Substitutions in an antibody Fv against ThiS

Target, the thiamine biosynthesis protein ThiS from Saganbacteria: MKIIVNGKEYQFEKELTVFTLLQYFNLNPYRIVVQINESEVVPKESFQKYKVKNGDRVEFVKFMAGG

Starting Fv: VH: QVQLPESGPRLVKPSETLSLTCSVSGELSPSKFYYLTWIRQHPGKGLEWIGNIFSDGLTSYSPSLKTRLTISIDTSKNQFYLRLNSATAADTAVYYCARNIWLYDPDSGDPYTKSVWGQGTTVTVSS VL: DIVMTQSPLSLPVTPGEPASISCRSSQSLLNIVGEDSLDWYLQKPGQSPQLLIYLADLRASGVPDRFSGSGSGTYFTLKISRVEAEDVGVYYCMQSRGQPSTFGQGTKVEIK

All structures and binding effects described here were computed, and none was measured. Antibody residues are marked heavy or light and numbered sequentially along each chain; all other residues belong to the target.

The site centred on a target helix running from about Phe19 to Phe25 and the following loop, Asn26 to Arg31. In the starting model, CDR-H1 and CDR-H2 lay along the helix and reached Gln48, while CDR-H3 covered the loop. CDR-L1 met a nonpolar patch of Phe25, Leu27, Ile32 and Phe60, bordered by Arg31 and Lys62.

Light E35G and S37L, both in CDR-L1, greatly reduced predicted binding. Light Glu35 had formed a salt bridge with Arg31 and rested against Lys62, and light Ser37 had hydrogen-bonded to Asn26. Neither new side chain could supply those polar interactions, a plausible cause, but the variant could not be placed reliably on the target. The starting design remained the current lead.

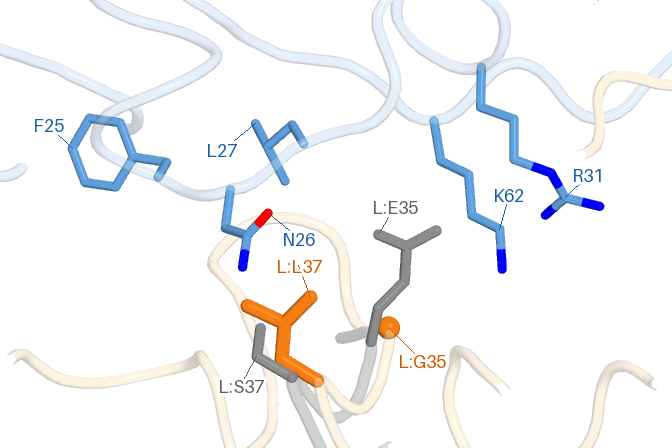
Light E35G and S37L near target Asn26, Arg31 and Lys62, with old side chains gray, new ones orange and target residues blue. Each close-up shows one of several predicted models, with close polar atoms joined by dashes; the discussion ignores those that don't recur across predictions.

With light I32V and S96N, predicted affinity was higher. The smaller light Val32 kept the backbone hydrogen bond to Asn6 and the contacts with Phe25 and Leu27, trading Phe60 for packing against Asn6. In CDR-L3, light Asn96 settled against Asn26, which the shorter serine had only grazed. Either change could have been responsible, and both were carried forward.

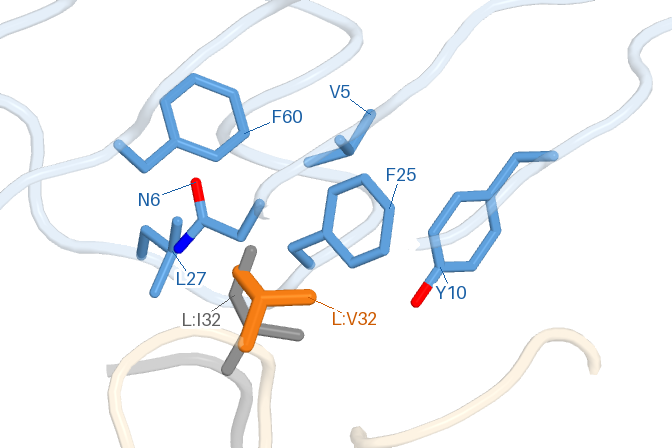
Light I32V among target Asn6, Phe25, Leu27 and Phe60.

Heavy K32F with light V33Y made the modelled interaction much weaker and was dropped. Heavy position 32 stayed marginal, near Phe19. Light Val33 had fitted against Leu27, Ile32, Phe60 and Lys62, whereas tyrosine retained only Leu27, suggesting that the ring was too large for this patch. A new salt bridge from light Glu35 to Lys62 did not compensate.

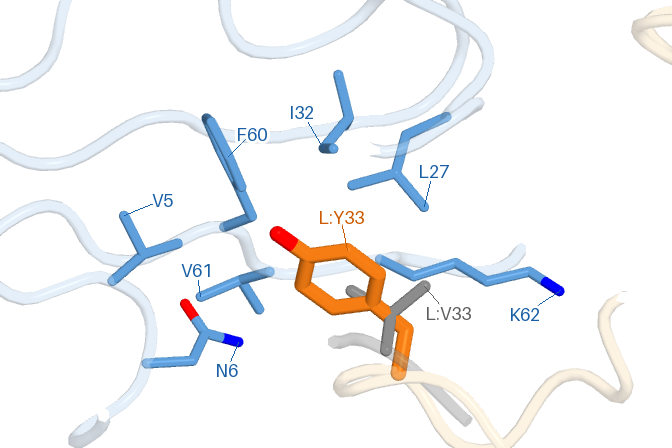
Light V33Y with target Leu27, Ile32, Phe60 and Lys62.

Heavy F54Y and P111D left predicted binding essentially unchanged. In CDR-H2, heavy Tyr54 kept Gln23 and added Phe19 and Thr20. In CDR-H3, heavy Asp111 preserved proline's packing while adding a hydrogen bond to Asn28 and a salt bridge with Arg31. The cost of desolvating a charge or loosening the loop may have offset these gains. Neither substitution was kept.

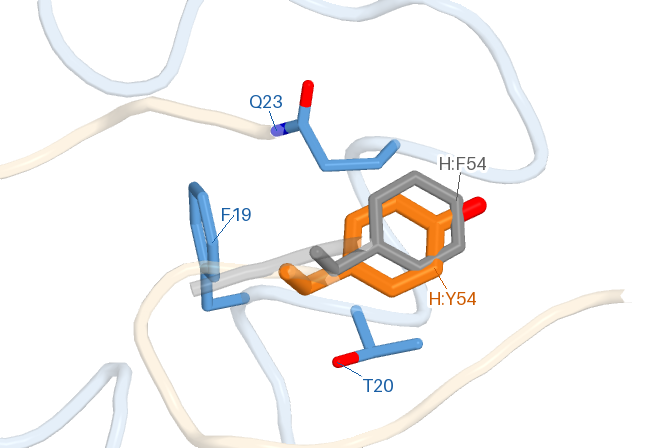
Heavy F54Y beside target Phe19, Thr20 and Gln23.

Pairing heavy K32D with W102K improved predicted binding. Heavy Asp32 only brushed Phe19. In CDR-H3, heavy Trp102 had covered Leu27, Asn28 and Pro29; lysine instead lay along Asn26 and Asn28 and hydrogen-bonded to Asn26. A slender donor may suit these amides better than a bulky ring, though its effect was not isolated. Heavy Phe33 also exchanged Tyr30 for Leu22 and Gln23, and heavy Gly109 gained a backbone hydrogen bond to Arg31. This variant became the current lead.

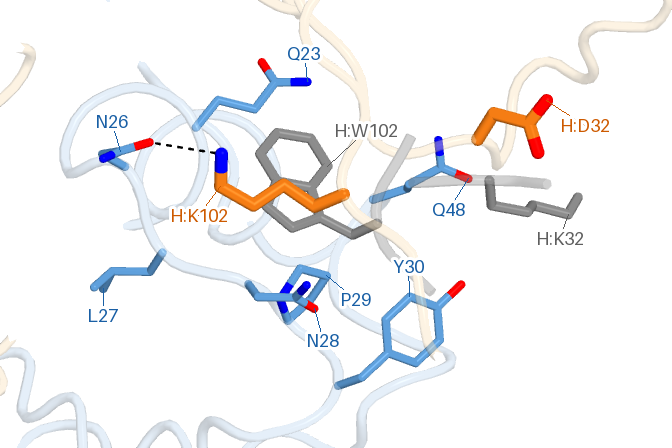
Heavy W102K and K32D with target Asn26, Leu27, Asn28, Pro29 and Gln48.

Predicted affinity was lower with heavy F33V and light V32Q, so the current lead stood. Heavy Phe33 in CDR-H1 had spanned Phe19, Leu22, Gln23 and Pro29, but valine reached only Phe19. Light Gln32 held on to Asn6 and Phe25 but lost Leu27. Both substitutions thinned the nonpolar packing, a likely cost, and heavy Lys102 also lost its hydrogen bond to Asn26.

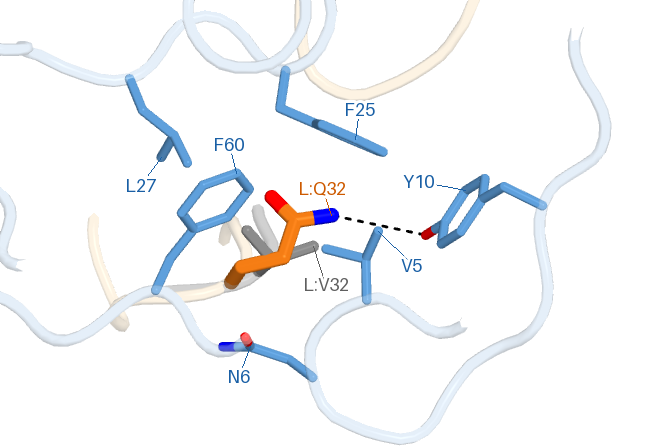
Light V32Q near target Asn6, Phe25 and Leu27.

Heavy S31N and F54V were together predicted to be harmful and were set aside. Heavy Asn31 hydrogen-bonded to Gln48, which serine had scarcely reached. Heavy Val54 kept Gln23 but lost the ring's contact with Tyr24. Nearby, heavy Ser55 lost a hydrogen bond to Thr20, and heavy Asp56 those to Lys14 and the Thr17 backbone, so the ring may have helped seat CDR-H2.

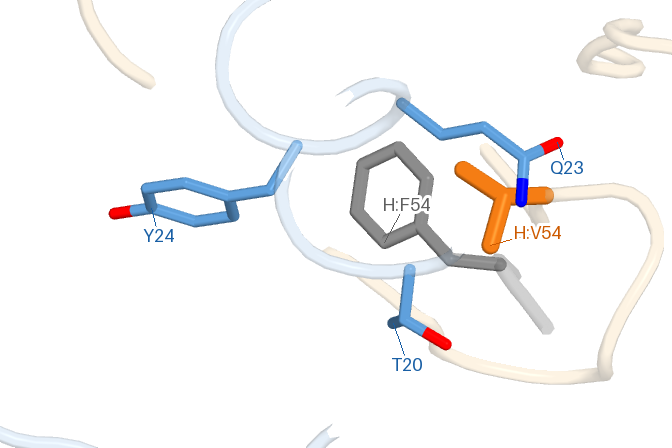
Heavy F54V with target Thr20, Gln23 and Tyr24.

The modelled interaction became far weaker with heavy K102F and Y112D, and neither was retained. Heavy Phe102 touched Phe19, Gln23, Asn28, Pro29 and Tyr30 but gave up lysine's hydrogen bond to Asn26. Heavy Phe33 moved off Leu22 and Gln23, perhaps crowded by the new ring. Heavy Asp112 kept tyrosine's backbone hydrogen bond to Asn28, although it could have carried a cost within the loop.

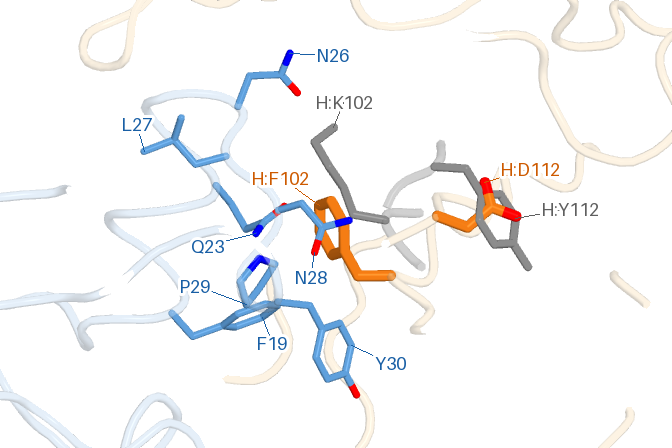
Heavy K102F and Y112D with target Phe19, Gln23 and Asn26 through Tyr30.

Heavy D56N and L103I sharply lowered predicted affinity and were discarded. Heavy Asp56 had hydrogen-bonded to Lys14, Thr17 and Thr20, whereas asparagine merely rested against Thr20. A carboxylate is well suited to backbone NH and hydroxyl groups at the start of a helix, which may explain the difference. In CDR-H3, heavy Ile103 lost leucine's backbone hydrogen bond to Asn28, so either loop could have contributed.

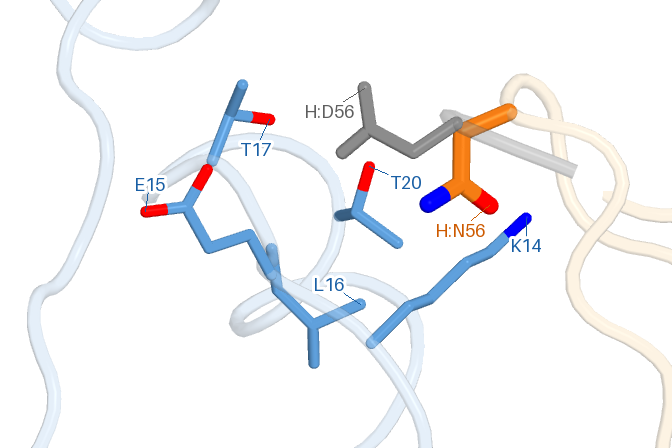
Heavy D56N beside target Lys14, Thr17 and Thr20.

Heavy G57L with D110A was predicted to be harmless, with no clear gain. Heavy Leu57, like glycine, only skimmed Lys14. Heavy Ala110 gave up aspartate's salt bridge with Arg31, and the bridge from light Glu35 to Lys62 also disappeared, suggesting that these charge pairs added little. The current lead was kept.

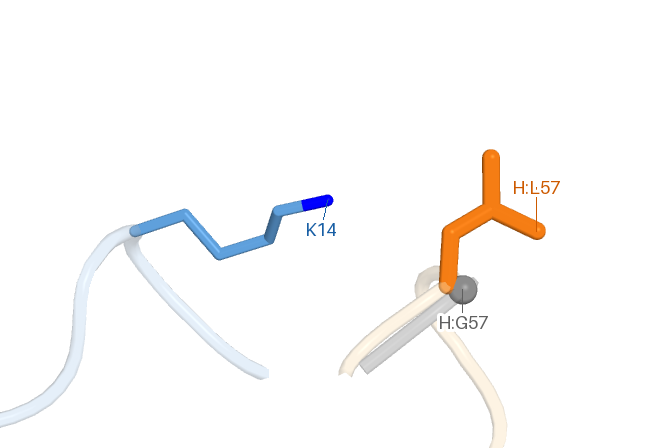
Heavy G57L next to target Lys14.

Predicted binding was reduced by heavy S31N and K102T, which were not carried forward. Heavy Asn31 gained a backbone hydrogen bond to Gln48, while heavy Thr102 left Asn26 and Asn28 for Tyr30. Backbone hydrogen bonds from heavy Leu103 and Tyr112 to Asn28 vanished too. Threonine was probably too short to reach Asn26 and hold CDR-H3 in register.

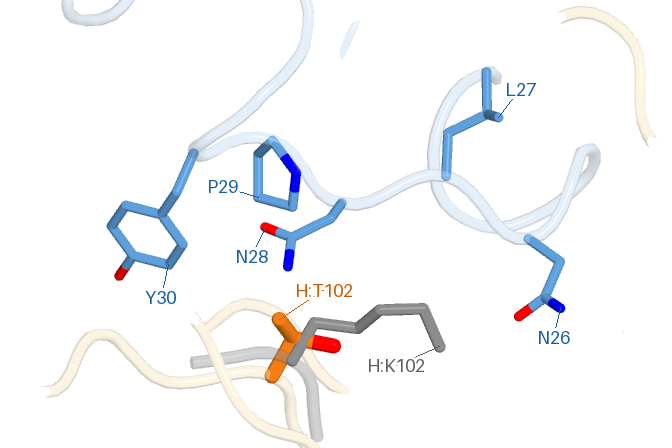
Heavy K102T with target Asn26, Asn28 and Tyr30.

Heavy D32E and Y104L gave about the same predicted affinity as the current lead, which stayed in place. Heavy Glu32 remained at the fringe near Phe19. Heavy Leu104 lay against Tyr30 as tyrosine had, implying that this contact did not require an aromatic ring.

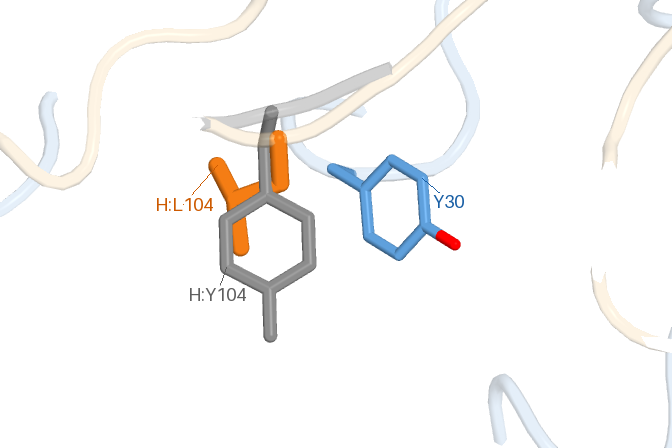
Heavy Y104L against target Tyr30.

With heavy S60N and P111K, the modelled interaction held steady, and neither was adopted. Heavy Asn60 lost serine's faint contact with Tyr24. Heavy Lys111 lay against Tyr30 and Arg31 rather than Asn28 and Arg31. Having accommodated either charge, heavy position 111 appeared permissive.

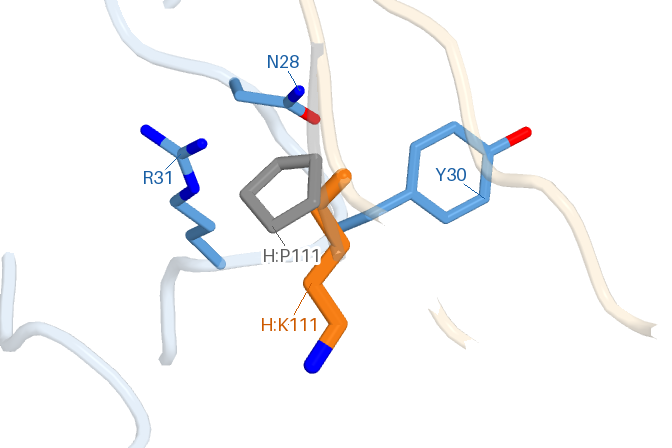
Heavy P111K near target Asn28, Tyr30 and Arg31.

Heavy S31A and G109D made no appreciable difference to predicted binding, leaving the current lead as it was. Heavy Ala31 gained a backbone hydrogen bond to Gln48. Heavy Asp109 kept glycine's backbone bond to Arg31 and added a salt bridge, but heavy Asp110 lost its own. The arginine seemed simply to have changed partners.

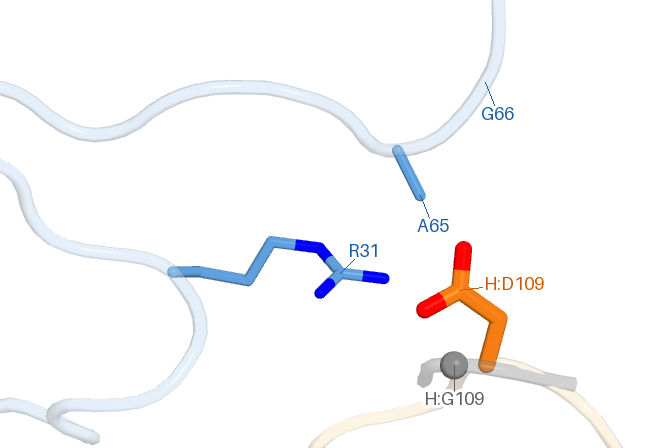
Heavy G109D with target Arg31, Ala65 and Gly66.

The variant carrying heavy D32N and Y34R had lower predicted affinity and was dropped. Heavy Asp32 had grazed Phe19, and heavy Tyr34 had made a backbone hydrogen bond to Gln23; neither replacement held a consistent contact. Between them, heavy Phe33 lost Phe19, Leu22 and Gln23, suggesting that CDR-H1 had lifted from the helix.

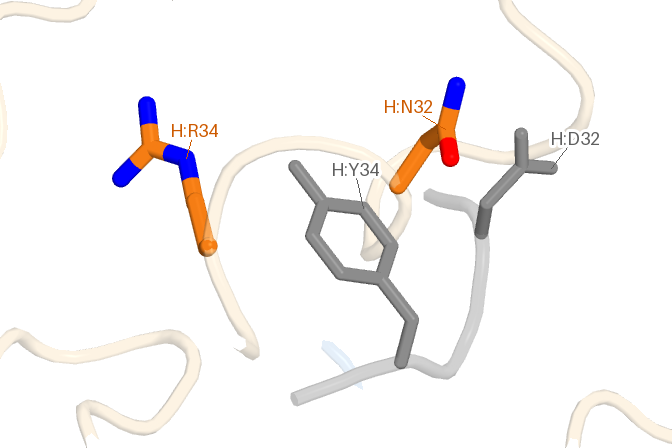
Heavy Y34R and D32N, with the old binder laid onto the new pose and no target residue near enough to draw.

Heavy S31L and F33V were predicted to be very harmful as a pair and were not kept. Heavy Val33 held none of phenylalanine's contacts, and heavy Leu31 met target Val33 and Val61 instead of lying near Phe19 and Gln48. The pose shifted, and heavy Tyr34 and Ser55 lost their backbone hydrogen bonds to the helix. Both variants containing heavy F33V thus pointed to the ring as an anchor, although neither tested it alone.

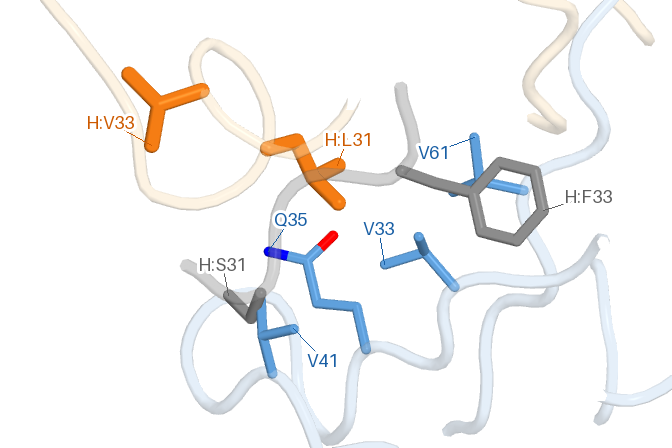
Heavy F33V and S31L near target Val33, Gln35, Val41 and Val61, with the old binder laid onto the new pose.

Heavy S31E and F54Y strengthened the modelled interaction and were carried forward. Heavy Glu31 turned a glancing contact with Gln48 into a backbone hydrogen bond, and heavy Tyr54 retained Gln23 and Tyr24. Elsewhere, heavy Tyr35 traded packing on Gln23 for a hydrogen bond to Asn26, heavy Leu58 reached Tyr24, and heavy Gly109 and Asp110 lost their bonds to Arg31. Both heavy F54Y and the Gln48 bond had appeared earlier without a net gain, so the contacts did not single out a cause.

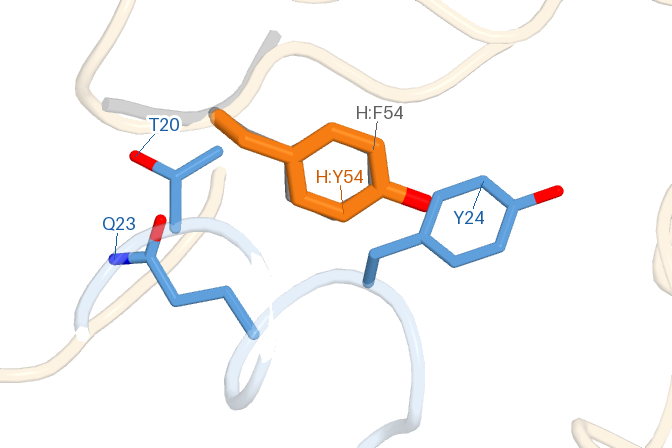
Heavy F54Y beside target Thr20, Gln23 and Tyr24.

That variant was the best overall, with a confidently modelled interface and much higher predicted affinity than the starting Fv. It carried heavy S31E, K32D, F54Y and W102K, and light I32V and S96N.

Final Fv: VH: QVQLPESGPRLVKPSETLSLTCSVSGELSPEDFYYLTWIRQHPGKGLEWIGNIYSDGLTSYSPSLKTRLTISIDTSKNQFYLRLNSATAADTAVYYCARNIKLYDPDSGDPYTKSVWGQGTTVTVSS VL: DIVMTQSPLSLPVTPGEPASISCRSSQSLLNVVGEDSLDWYLQKPGQSPQLLIYLADLRASGVPDRFSGSGSGTYFTLKISRVEAEDVGVYYCMQNRGQPSTFGQGTKVEIK

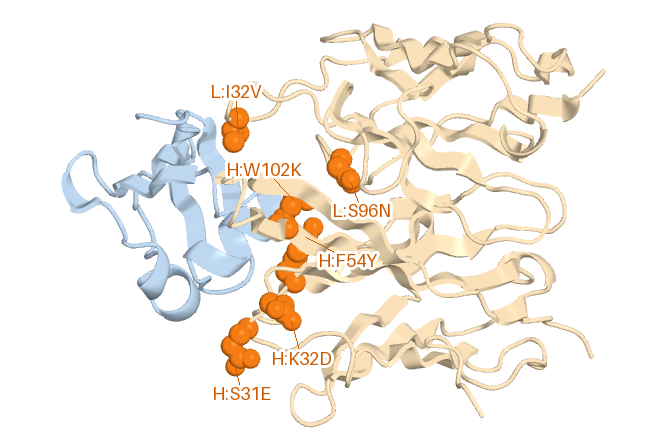
The whole final complex, with the target pale blue, the binder pale orange and side chains that differ from the start as orange spheres.

Although substitutions always came in pairs, leaving individual roles inferred, the predictions favored a recognizable pattern. Along the target helix, they favored phenylalanine at heavy 33 across Phe19, Leu22, Gln23 and Pro29, an aromatic ring at heavy 54 against Gln23 and Tyr24, and aspartate at heavy 56 for Thr17 and Thr20. At the target loop, they favored a long hydrogen-bond donor, lysine, at heavy 102 for Asn26, with the backbones of heavy 103 and 112 engaging Asn28. The nonpolar patch was best served by compact valines at light 32 and 33.

Heavy 104 and 109 to 111 appeared tolerant, and extra salt bridges to Arg31 brought no evident predicted benefit. The predictions argued against shrinking the rings at heavy 33 and 54, neutralizing heavy Asp56, placing arginine at heavy 34, using phenylalanine or threonine at heavy 102, putting bulky or polar side chains on the nonpolar patch, and removing the polar groups of light Glu35 and Ser37 together.